# Side-chain swaps in a nanobody against a winged helix-turn-helix regulator

The surface this nanobody covered ran across neighboring helices and onto a pair of strands and their connecting loop. It belonged to a winged helix-turn-helix transcriptional regulator from Clostridia, and it mixed greasy patches with polar and positively charged side chains.

Target sequence: MTDSDYARICKALGDGIRIKIFNILKKDKLTAYKILGKFDITQPTLSYHMRILTQSGLINAQKDGRWTYYSIDQTALEDFLDFLKS

Starting nanobody: QVQLQESGGGLVQAGGSLRLSCAASGSTDSIFYVGWYRQAPGKEREFVAGIFSDGKTLYADSVKGRFTISRDNDTVYLQMNSLKPEDTAVYYCAAIEDDDFLFAENYDYWGQGTQVTVSS

Predicted complex (target, then binder):
């Protein structure tokens, strides 16, 4: 990853709602329906935050049948952790 | 395939009510979520309300308490009460077959739109 990629990840994590979303995804992958049910926020607000998280490369969206699951990209996370420690 | 047809738009005085309908036809059993979106001239399209196949509903903050979304078989309704001039827009219904409902560009089917005009 480039310095620009790392900056995008920093921006993605630089929000209280996005940190909370990241934390719930540590436990398991979740659908948008389930993520929305865990917060008192609107669909447009969740859409905004999920786009930032997925465009950063830190969160993946993956289809399985009718469902779209969001999960942490473990490779991107490990690359970012290595960047921070280097 | 699914086809969506909106109806019920029109001209109404501020404080009035309208009821929009979104009639779905075709292979409608596959629909997971139906959303209402609106677009005023020169503005971005915005979410208004939506309903899941399990009956759960969502609302934008700007319409909460004034608008009610409901479904009867293959027709989704939007009851719009206490209308304001700011509600003036073309209203679109849209449907998606999976839970990828967060992003309007991913919706499978769109209606042609119905004009709602609220005069002061």
């Amino acid at each position: 990853m480039t310095d620009s990629d790392y900056a995008r990840i920093c921006k993605a994590l630089g929000d209280g709602i996005r940190i909370k979303i990241f934390n719930i995804l540590k436990k398991d992958k979740l659908t948008a329906y389930k993520i929305l049910g865990k917060f008192d926020i609107t669909q447009p607000t969740l859409s905004y935050h999920m786009r930032i998280l997925t465009q950063s490369g830190l969160i993946n969206a993956q289809k399985d049948g009718r469902w779209t699951y969001y999960s942490i990209d473990q490779t991107a996370l490990e690359d970012f952790l290595d960047f921070l420690k280097s | 395939q699914v086809q969506l047809q909106e109806s019920g738009g029109g001209l109404v005085q501020a404080g009035g009510s309208l009821r929009l309908s979104c009639a779905a036809s075709g292979s409608t059993d596959s629909i997971f979520y139906v959303g209402w979106y609106r677009q005023a001239p020169g503005k971005e399209r915005e979410f208004v309300a939506g309903i899941f196949s399990d009956g759960k509903t969502l609302y934008a903050d700007s319409v909460k308490g004034r608008f009610t979304i409901s479904r009867d078989n293959d027709t989704v309704y939007l009851q719009m009460n206490s209308l304001k001039p700011e509600d003036t827009a073309v209203y679109y219904c849209a449907a998606i077959e999976d839970d990828d409902f967060l992003f309007a560009e991913n919706y499978d089917y769109w209606g042609q739109g119905t004009q709602v005009t609220v005069s002061s």

All structures and binding effects here were computed, and none was measured. Each mutant was made from, and compared with, the best design so far, called the template. Numbering runs sequentially along each chain and follows no antibody scheme.

## Y33I

The binder's Tyr33, in CDR1, lay against the target's Gln43 and hydrogen-bonded to it. With isoleucine there, predicted binding was weaker than the template's. The mutant had no reliable docked position. Isoleucine lacks both the ring and the hydroxyl, and either may have mattered.

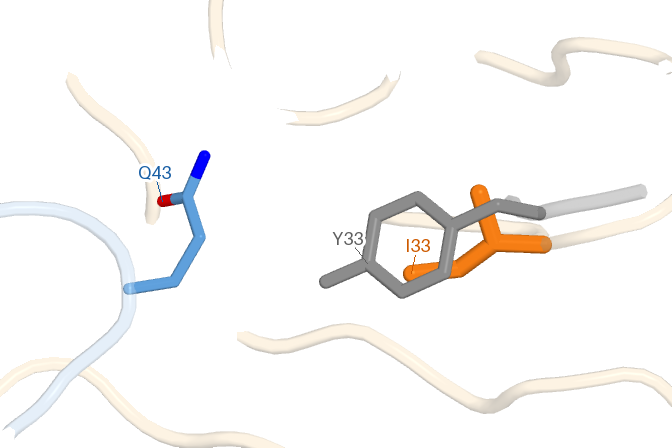
Y33I beside the target's Gln43, with the old side chain gray, the new one orange and target residues blue. The close-ups each come from a single predicted structure, whose polar contacts are dashed; the text follows the consensus of the predictions, so the two can differ.

## K56R

Lys56 in the binder's CDR2 rested on the target's own Tyr33. With K56R, predicted affinity rose, and this mutant became the template.

Arginine kept that contact and added a hydrogen bond to the tyrosine's backbone, probably helped by its longer reach and broad, donor-rich tip. Elsewhere, the binder's Asp100 gained a salt bridge to the target's Lys63 and a hydrogen bond to Thr68.

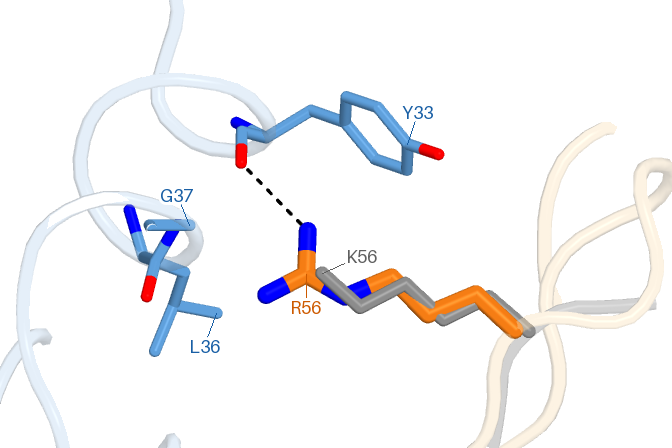
K56R with the target's Tyr33, Leu36 and Gly37.

## F103Y

The binder's Phe103, in CDR3, leaned on the target's helical Ser47 and Arg51. Swapping it for tyrosine hurt modelled binding. The ring kept its partners and even added hydrogen bonds to their backbones. Those bonds may not have repaid the cost of stripping water from a hydroxyl.

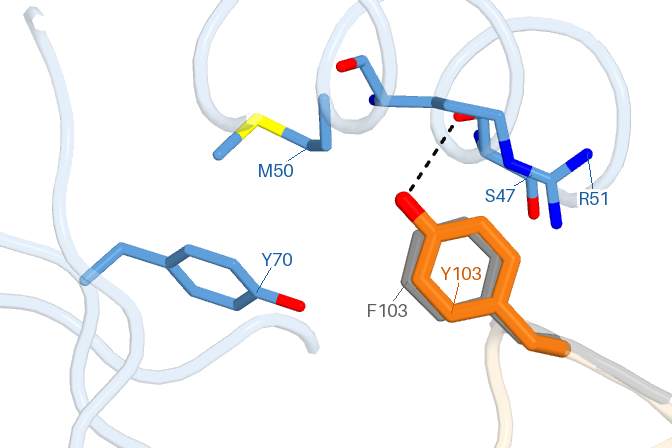
F103Y with the target's Ser47, Met50, Arg51 and Tyr70.

## E105Y

Further along the binder's CDR3, Glu105 formed a salt bridge with the target's Arg51. By the model's reckoning, E105Y was a far weaker binder than the template. No trustworthy complex emerged. A neutral ring cannot replace a charge pair, which suggests that Arg51 needed its acidic partner, though the added bulk could also have interfered.

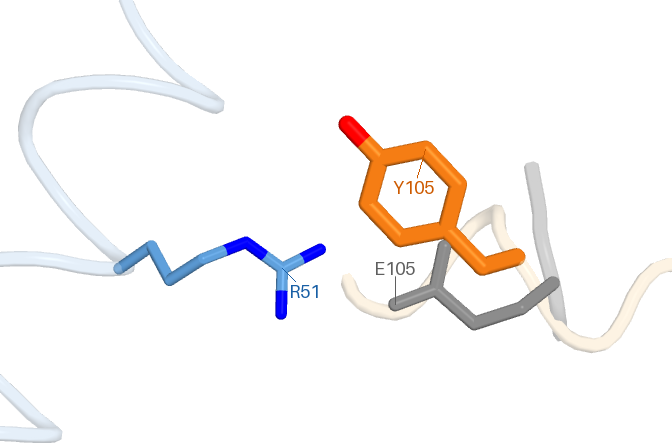
E105Y laid onto the template's pose, beside the target's Arg51.

## D98T

Asp98 in the binder's CDR3 touched the target's Lys63 and Arg66 and formed a salt bridge with the lysine. The predicted effect of D98T was favorable, and it joined K56R in the template.

Threonine kept only the Arg66 contact. The binder's Asp100 lost its bonds to Lys63 and Thr68, while Asp99 traded a backbone hydrogen bond at the target's Ala32 for one at Thr68. These contacts do not explain the gain. Perhaps threonine eased repulsion within a run of acidic residues, or suited the loop's shape.

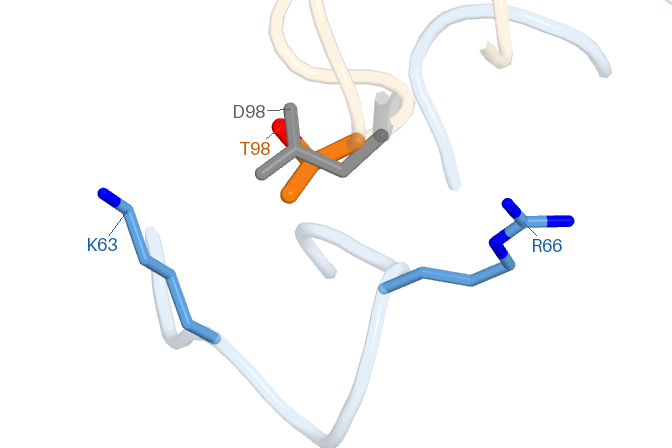
D98T with the target's Lys63 and Arg66.

## L102Y

The binder's Leu102, in CDR3, nestled among the target's Ala32, Leu46, Ser47 and Met50, with its backbone hydrogen-bonded to Ser47. The L102Y mutant's predicted binding was far weaker than the template's. It could not be placed with confidence, likely because this mostly nonpolar hollow had no room for a long ring with a polar tip.

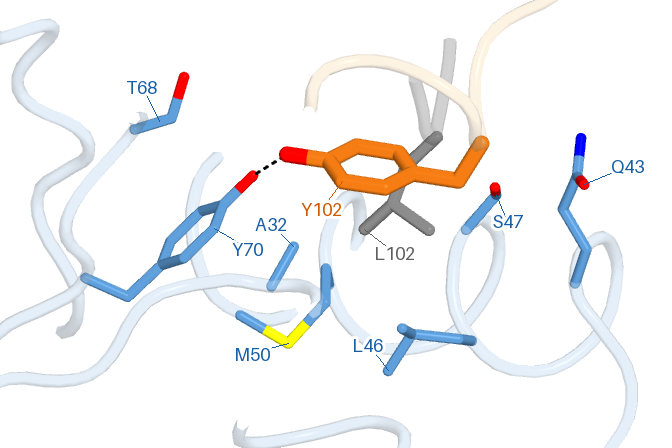
L102Y with target residues including Ala32, Leu46, Ser47 and Met50.

## Y33N

The template still had the binder's Tyr33 lying against, and bonded to, the target's Gln43. With Y33N, computed affinity fell sharply.

Asparagine held no lasting contact with the target. The binder's Asp100 regained its Lys63 salt bridge, but Arg56 lost its backbone bond, Leu58 left Gln43, and Phe103 lost a contact with the target's Met50. Asparagine can hydrogen-bond, but it was probably too short to stand in for tyrosine.

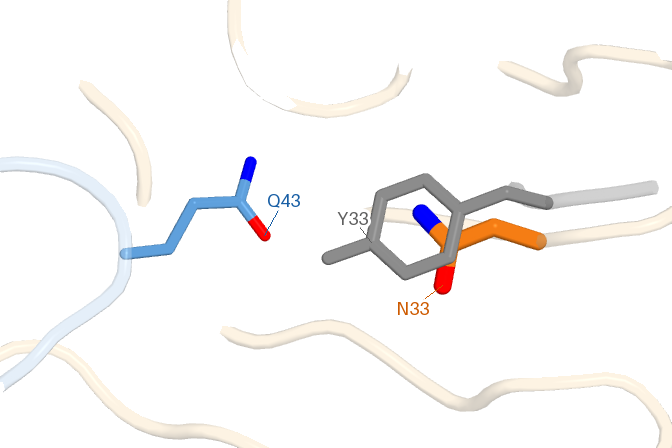
Y33N beside the target's Gln43.

## L58N

Leu58 in the binder's CDR2 sat against the target's Leu36 and Gln43. Changing it to asparagine helped predicted binding, and the swap was carried forward.

Asn58 only grazed those residues. Elsewhere, the binder's Asp54 settled against the target's Tyr33, and Asp99 moved from the Thr68 backbone to touch and bond with Ala32. The framework's Tyr37 lost its hydrogen bond to Gln43. A compact polar residue may have let its neighbors seat better.

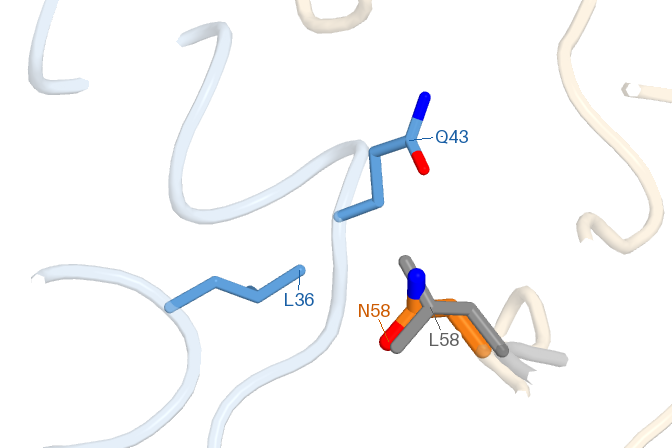
L58N with the target's Leu36 and Gln43.

## N58H

The binder's new Asn58 made only glancing contact with the target's Leu36 and Gln43. The model rated N58H a weaker binder than the template.

Histidine pressed on Leu36, and the binder's Arg56 shifted its hydrogen bond from the backbone of the target's Tyr33 to the side chain. The ring may have bought its own contact at a neighbor's expense.

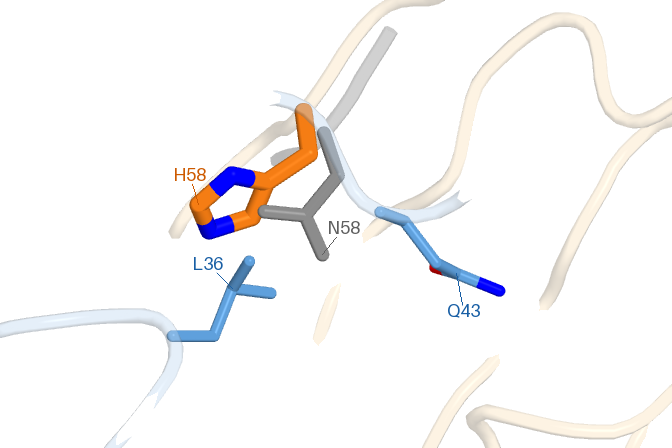
N58H with the target's Leu36 and Gln43.

## F52M

Phe52, also in the binder's CDR2, lay against the target's Tyr33. The computed effect of F52M on binding was unfavorable.

Methionine still touched the tyrosine, and the binder gained contacts from Asn58 to Gln43 and from Asp61 to Thr42. However, its Asp54 no longer rested on the target's Tyr33, and Asp99 let go of Ala32. A flexible chain probably supported this region less well than a rigid ring.

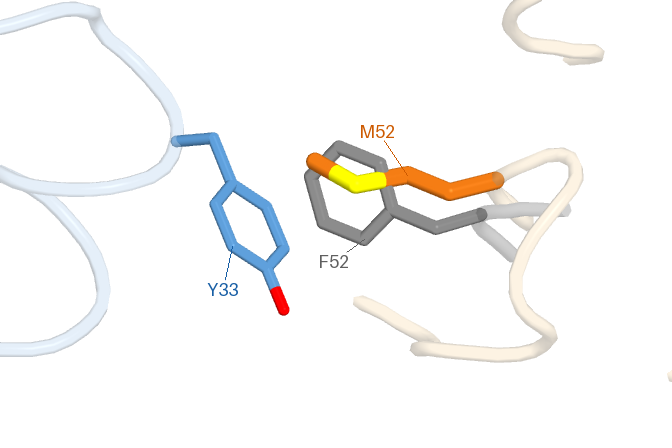
F52M beside the target's Tyr33.

## L102I

The binder's Leu102 still filled the hollow lined by the target's Ala32, Leu46, Ser47 and Met50. With isoleucine, predicted binding was about on par with the template's, so leucine stayed.

Ile102 kept all those contacts, including the backbone bond to Ser47, and also reached Gln43, to which the binder's Tyr37 bonded again. Taken with L102Y, this suggested that size and greasiness mattered more than exact branching.

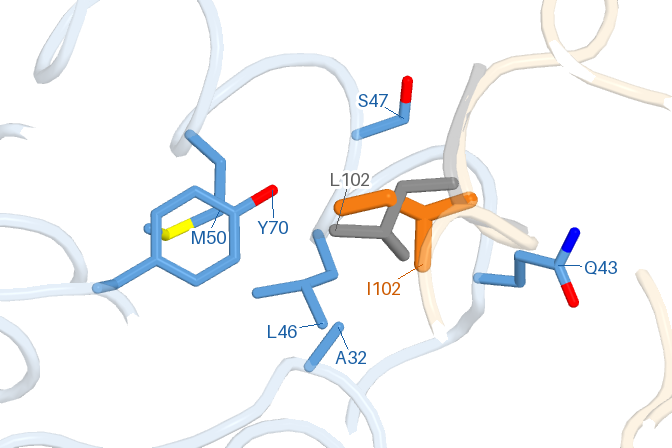
L102I with target residues including Ala32, Gln43, Leu46, Ser47 and Met50.

## D100S

In the current template, the binder's CDR3 residue Asp100 again had its salt bridge to the target's Lys63 and its hydrogen bond to Thr68. With D100S, predicted affinity dropped steeply. The model found no convincing arrangement for the complex. Serine is shorter and uncharged, so the likely cause was losing the carboxylate that gripped the target's strands.

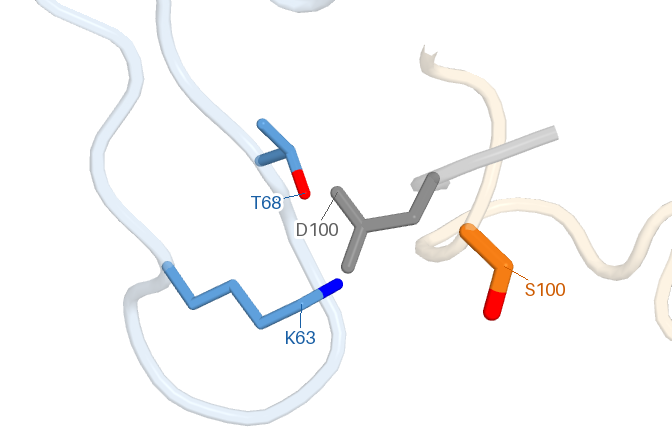
D100S with the target's Lys63 and Thr68.

## Y33G

This swap removed the side chain of the binder's Tyr33, a partner of the target's Gln43. It hurt binding in the model.

Glycine made no persistent target contact. The binder's Phe52 picked up Leu36, Asp99 slid from Ala32 to Thr68, and Asp54 stopped resting on the target's Tyr33. Since isoleucine, asparagine and glycine all fell short, the position seemed to need tyrosine's combination of reach, flat surface and hydrogen bonding.

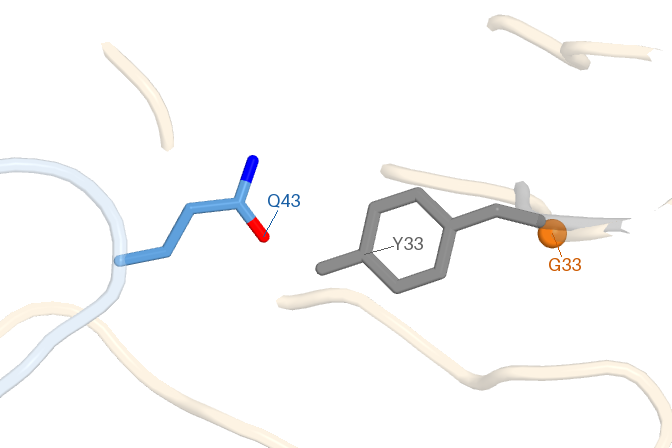
Y33G beside the target's Gln43.

## F32L

Phe32 in the binder's CDR1 touched the target's Tyr33 and Trp67. By the model's estimate, F32L bound less well than the template. Leucine kept Trp67 but lost the tyrosine, presumably because it was too small to span both aromatic side chains.

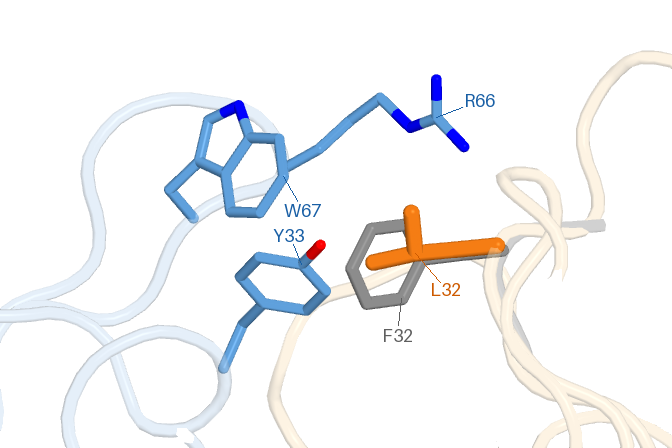
F32L with the target's Tyr33, Arg66 and Trp67.

## F101Y

The binder's Phe101, in CDR3, was surrounded by the target's Ala32, Tyr33, Leu36 and Gln43, and its backbone hydrogen-bonded to Gln43. The predicted effect of F101Y was strongly unfavorable. The mutant yielded no dependable pose. Tyrosine adds only a hydroxyl, so the site was probably too snug, or too nonpolar, to accept it.

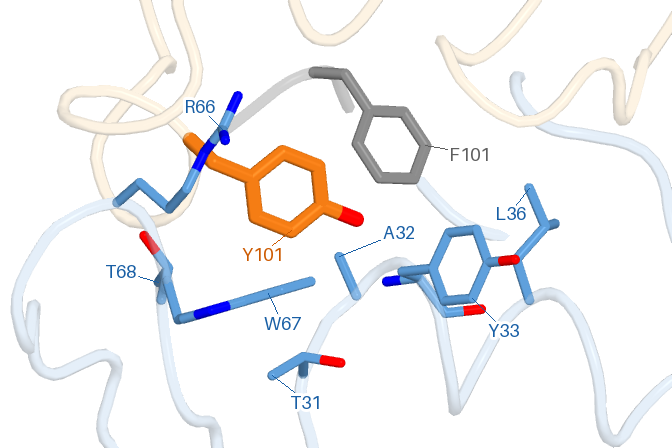
F101Y laid onto the template's pose, with target residues including Ala32, Tyr33, Leu36 and Trp67.

## N58Y

The binder's Asn58 still only brushed the target's Leu36 and Gln43. For N58Y, computed binding was weaker than the template's.

Tyrosine leaned on Leu36, and the binder's Tyr37 and Tyr107 gained hydrogen bonds to Gln43. As with histidine, though, Arg56 lost its bond to the backbone of the target's Tyr33. Leucine, histidine and tyrosine all pressed on Leu36 and all trailed asparagine, hinting that this spot was better left lightly filled.

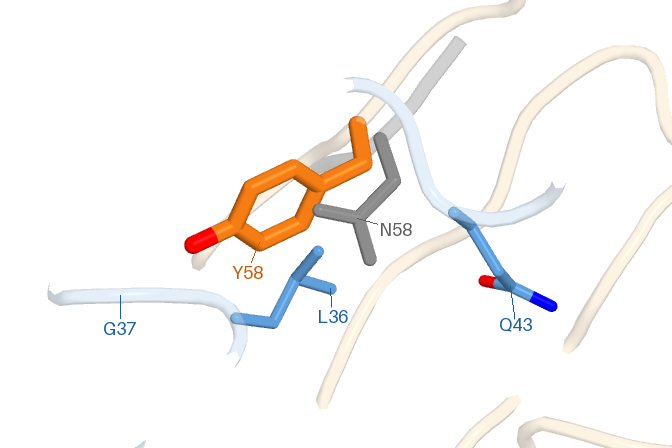
N58Y with the target's Leu36, Gly37 and Gln43.

## F103N

The binder's Phe103 covered the target's Ser47 and Arg51. With F103N, predicted affinity fell.

Asparagine had no stable hold on the target, and the binder's Glu105 lost its salt bridge to Arg51. New contacts from the binder's Tyr37 and Asn58 to Gln43, and from Phe52 to Leu36, did not compensate. The ring may have helped position Arg51. Given the F103Y result, a purely nonpolar ring seemed to suit this spot best.

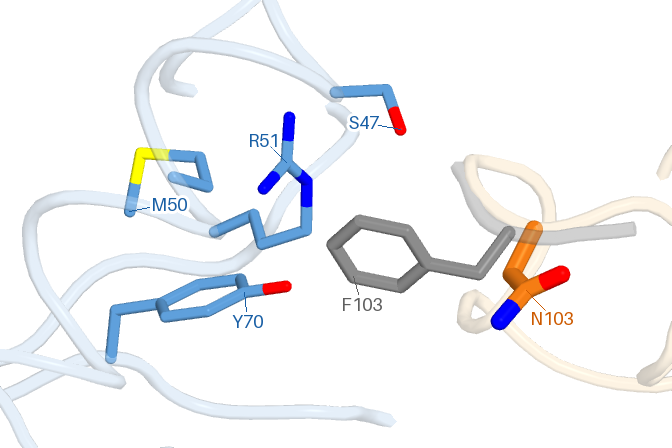
F103N with the target's Ser47, Met50, Arg51 and Tyr70.

## T98Q

The binder's Thr98 rested against the target's Arg66. Swapping it for glutamine hurt predicted binding badly.

Gln98 still touched Arg66, so the contacts offered no explanation. Glutamine is neutral too, which meant that removing a charge was unlikely to be the whole story behind D98T. Threonine's short, branched shape may have steadied the loop.

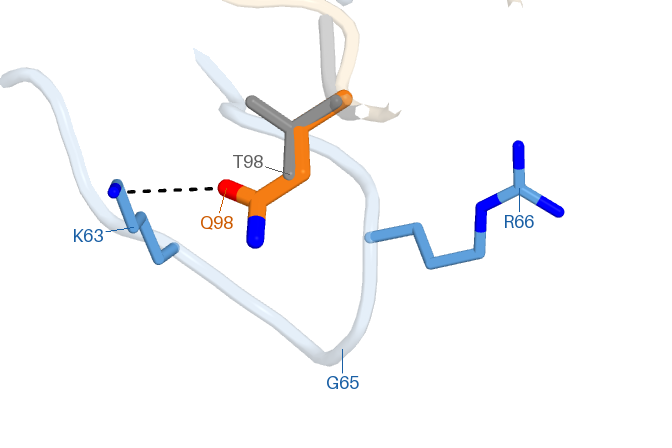
T98Q with the target's Lys63, Gly65 and Arg66.

## The resulting design

The best design overall carried K56R, L58N and D98T. It was predicted to bind far better than the starting nanobody, with a confidently modelled interface.

Its sequence: QVQLQESGGGLVQAGGSLRLSCAASGSTDSIFYVGWYRQAPGKEREFVAGIFSDGRTNYADSVKGRFTISRDNDTVYLQMNSLKPEDTAVYYCAAIETDDFLFAENYDYWGQGTQVTVSS

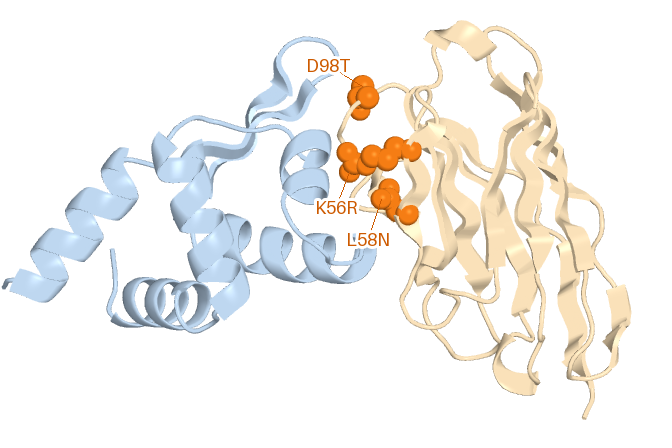
The whole final complex, with the target pale blue, the binder pale orange and side chains that differ from the start shown as orange spheres.

## What this target wants from a binder

The predictions favored a nonpolar CDR3 core flanked by acids. On the binder, that meant phenylalanine at 101 against the target's Ala32, Tyr33 and Leu36, leucine or isoleucine at 102 in the hollow by Leu46 and Met50, and phenylalanine at 103 over Ser47 and Arg51. The binder's Asp100 and Glu105 paired with the target's Lys63 and Arg51, while Glu97 and Asp99, never swapped, made backbone hydrogen bonds to Arg66. Position 98 did best with threonine.

Outside CDR3, the predictions favored keeping the binder's aromatics: Phe32 against the target's Tyr33 and Trp67, Tyr33 against Gln43, and Phe52 against the target's Tyr33. They also preferred arginine at binder position 56, reaching the target's backbone, and a small polar asparagine at 58.

The modelled results argued against tyrosine at binder positions 101 to 103, losing the acids at 100 or 105, glutamine at 98, rings at 58, and trading any of the tested aromatics for a smaller or more flexible side chain. Extra contacts alone were a poor guide, since several mutants gained hydrogen bonds and were still predicted to bind less well.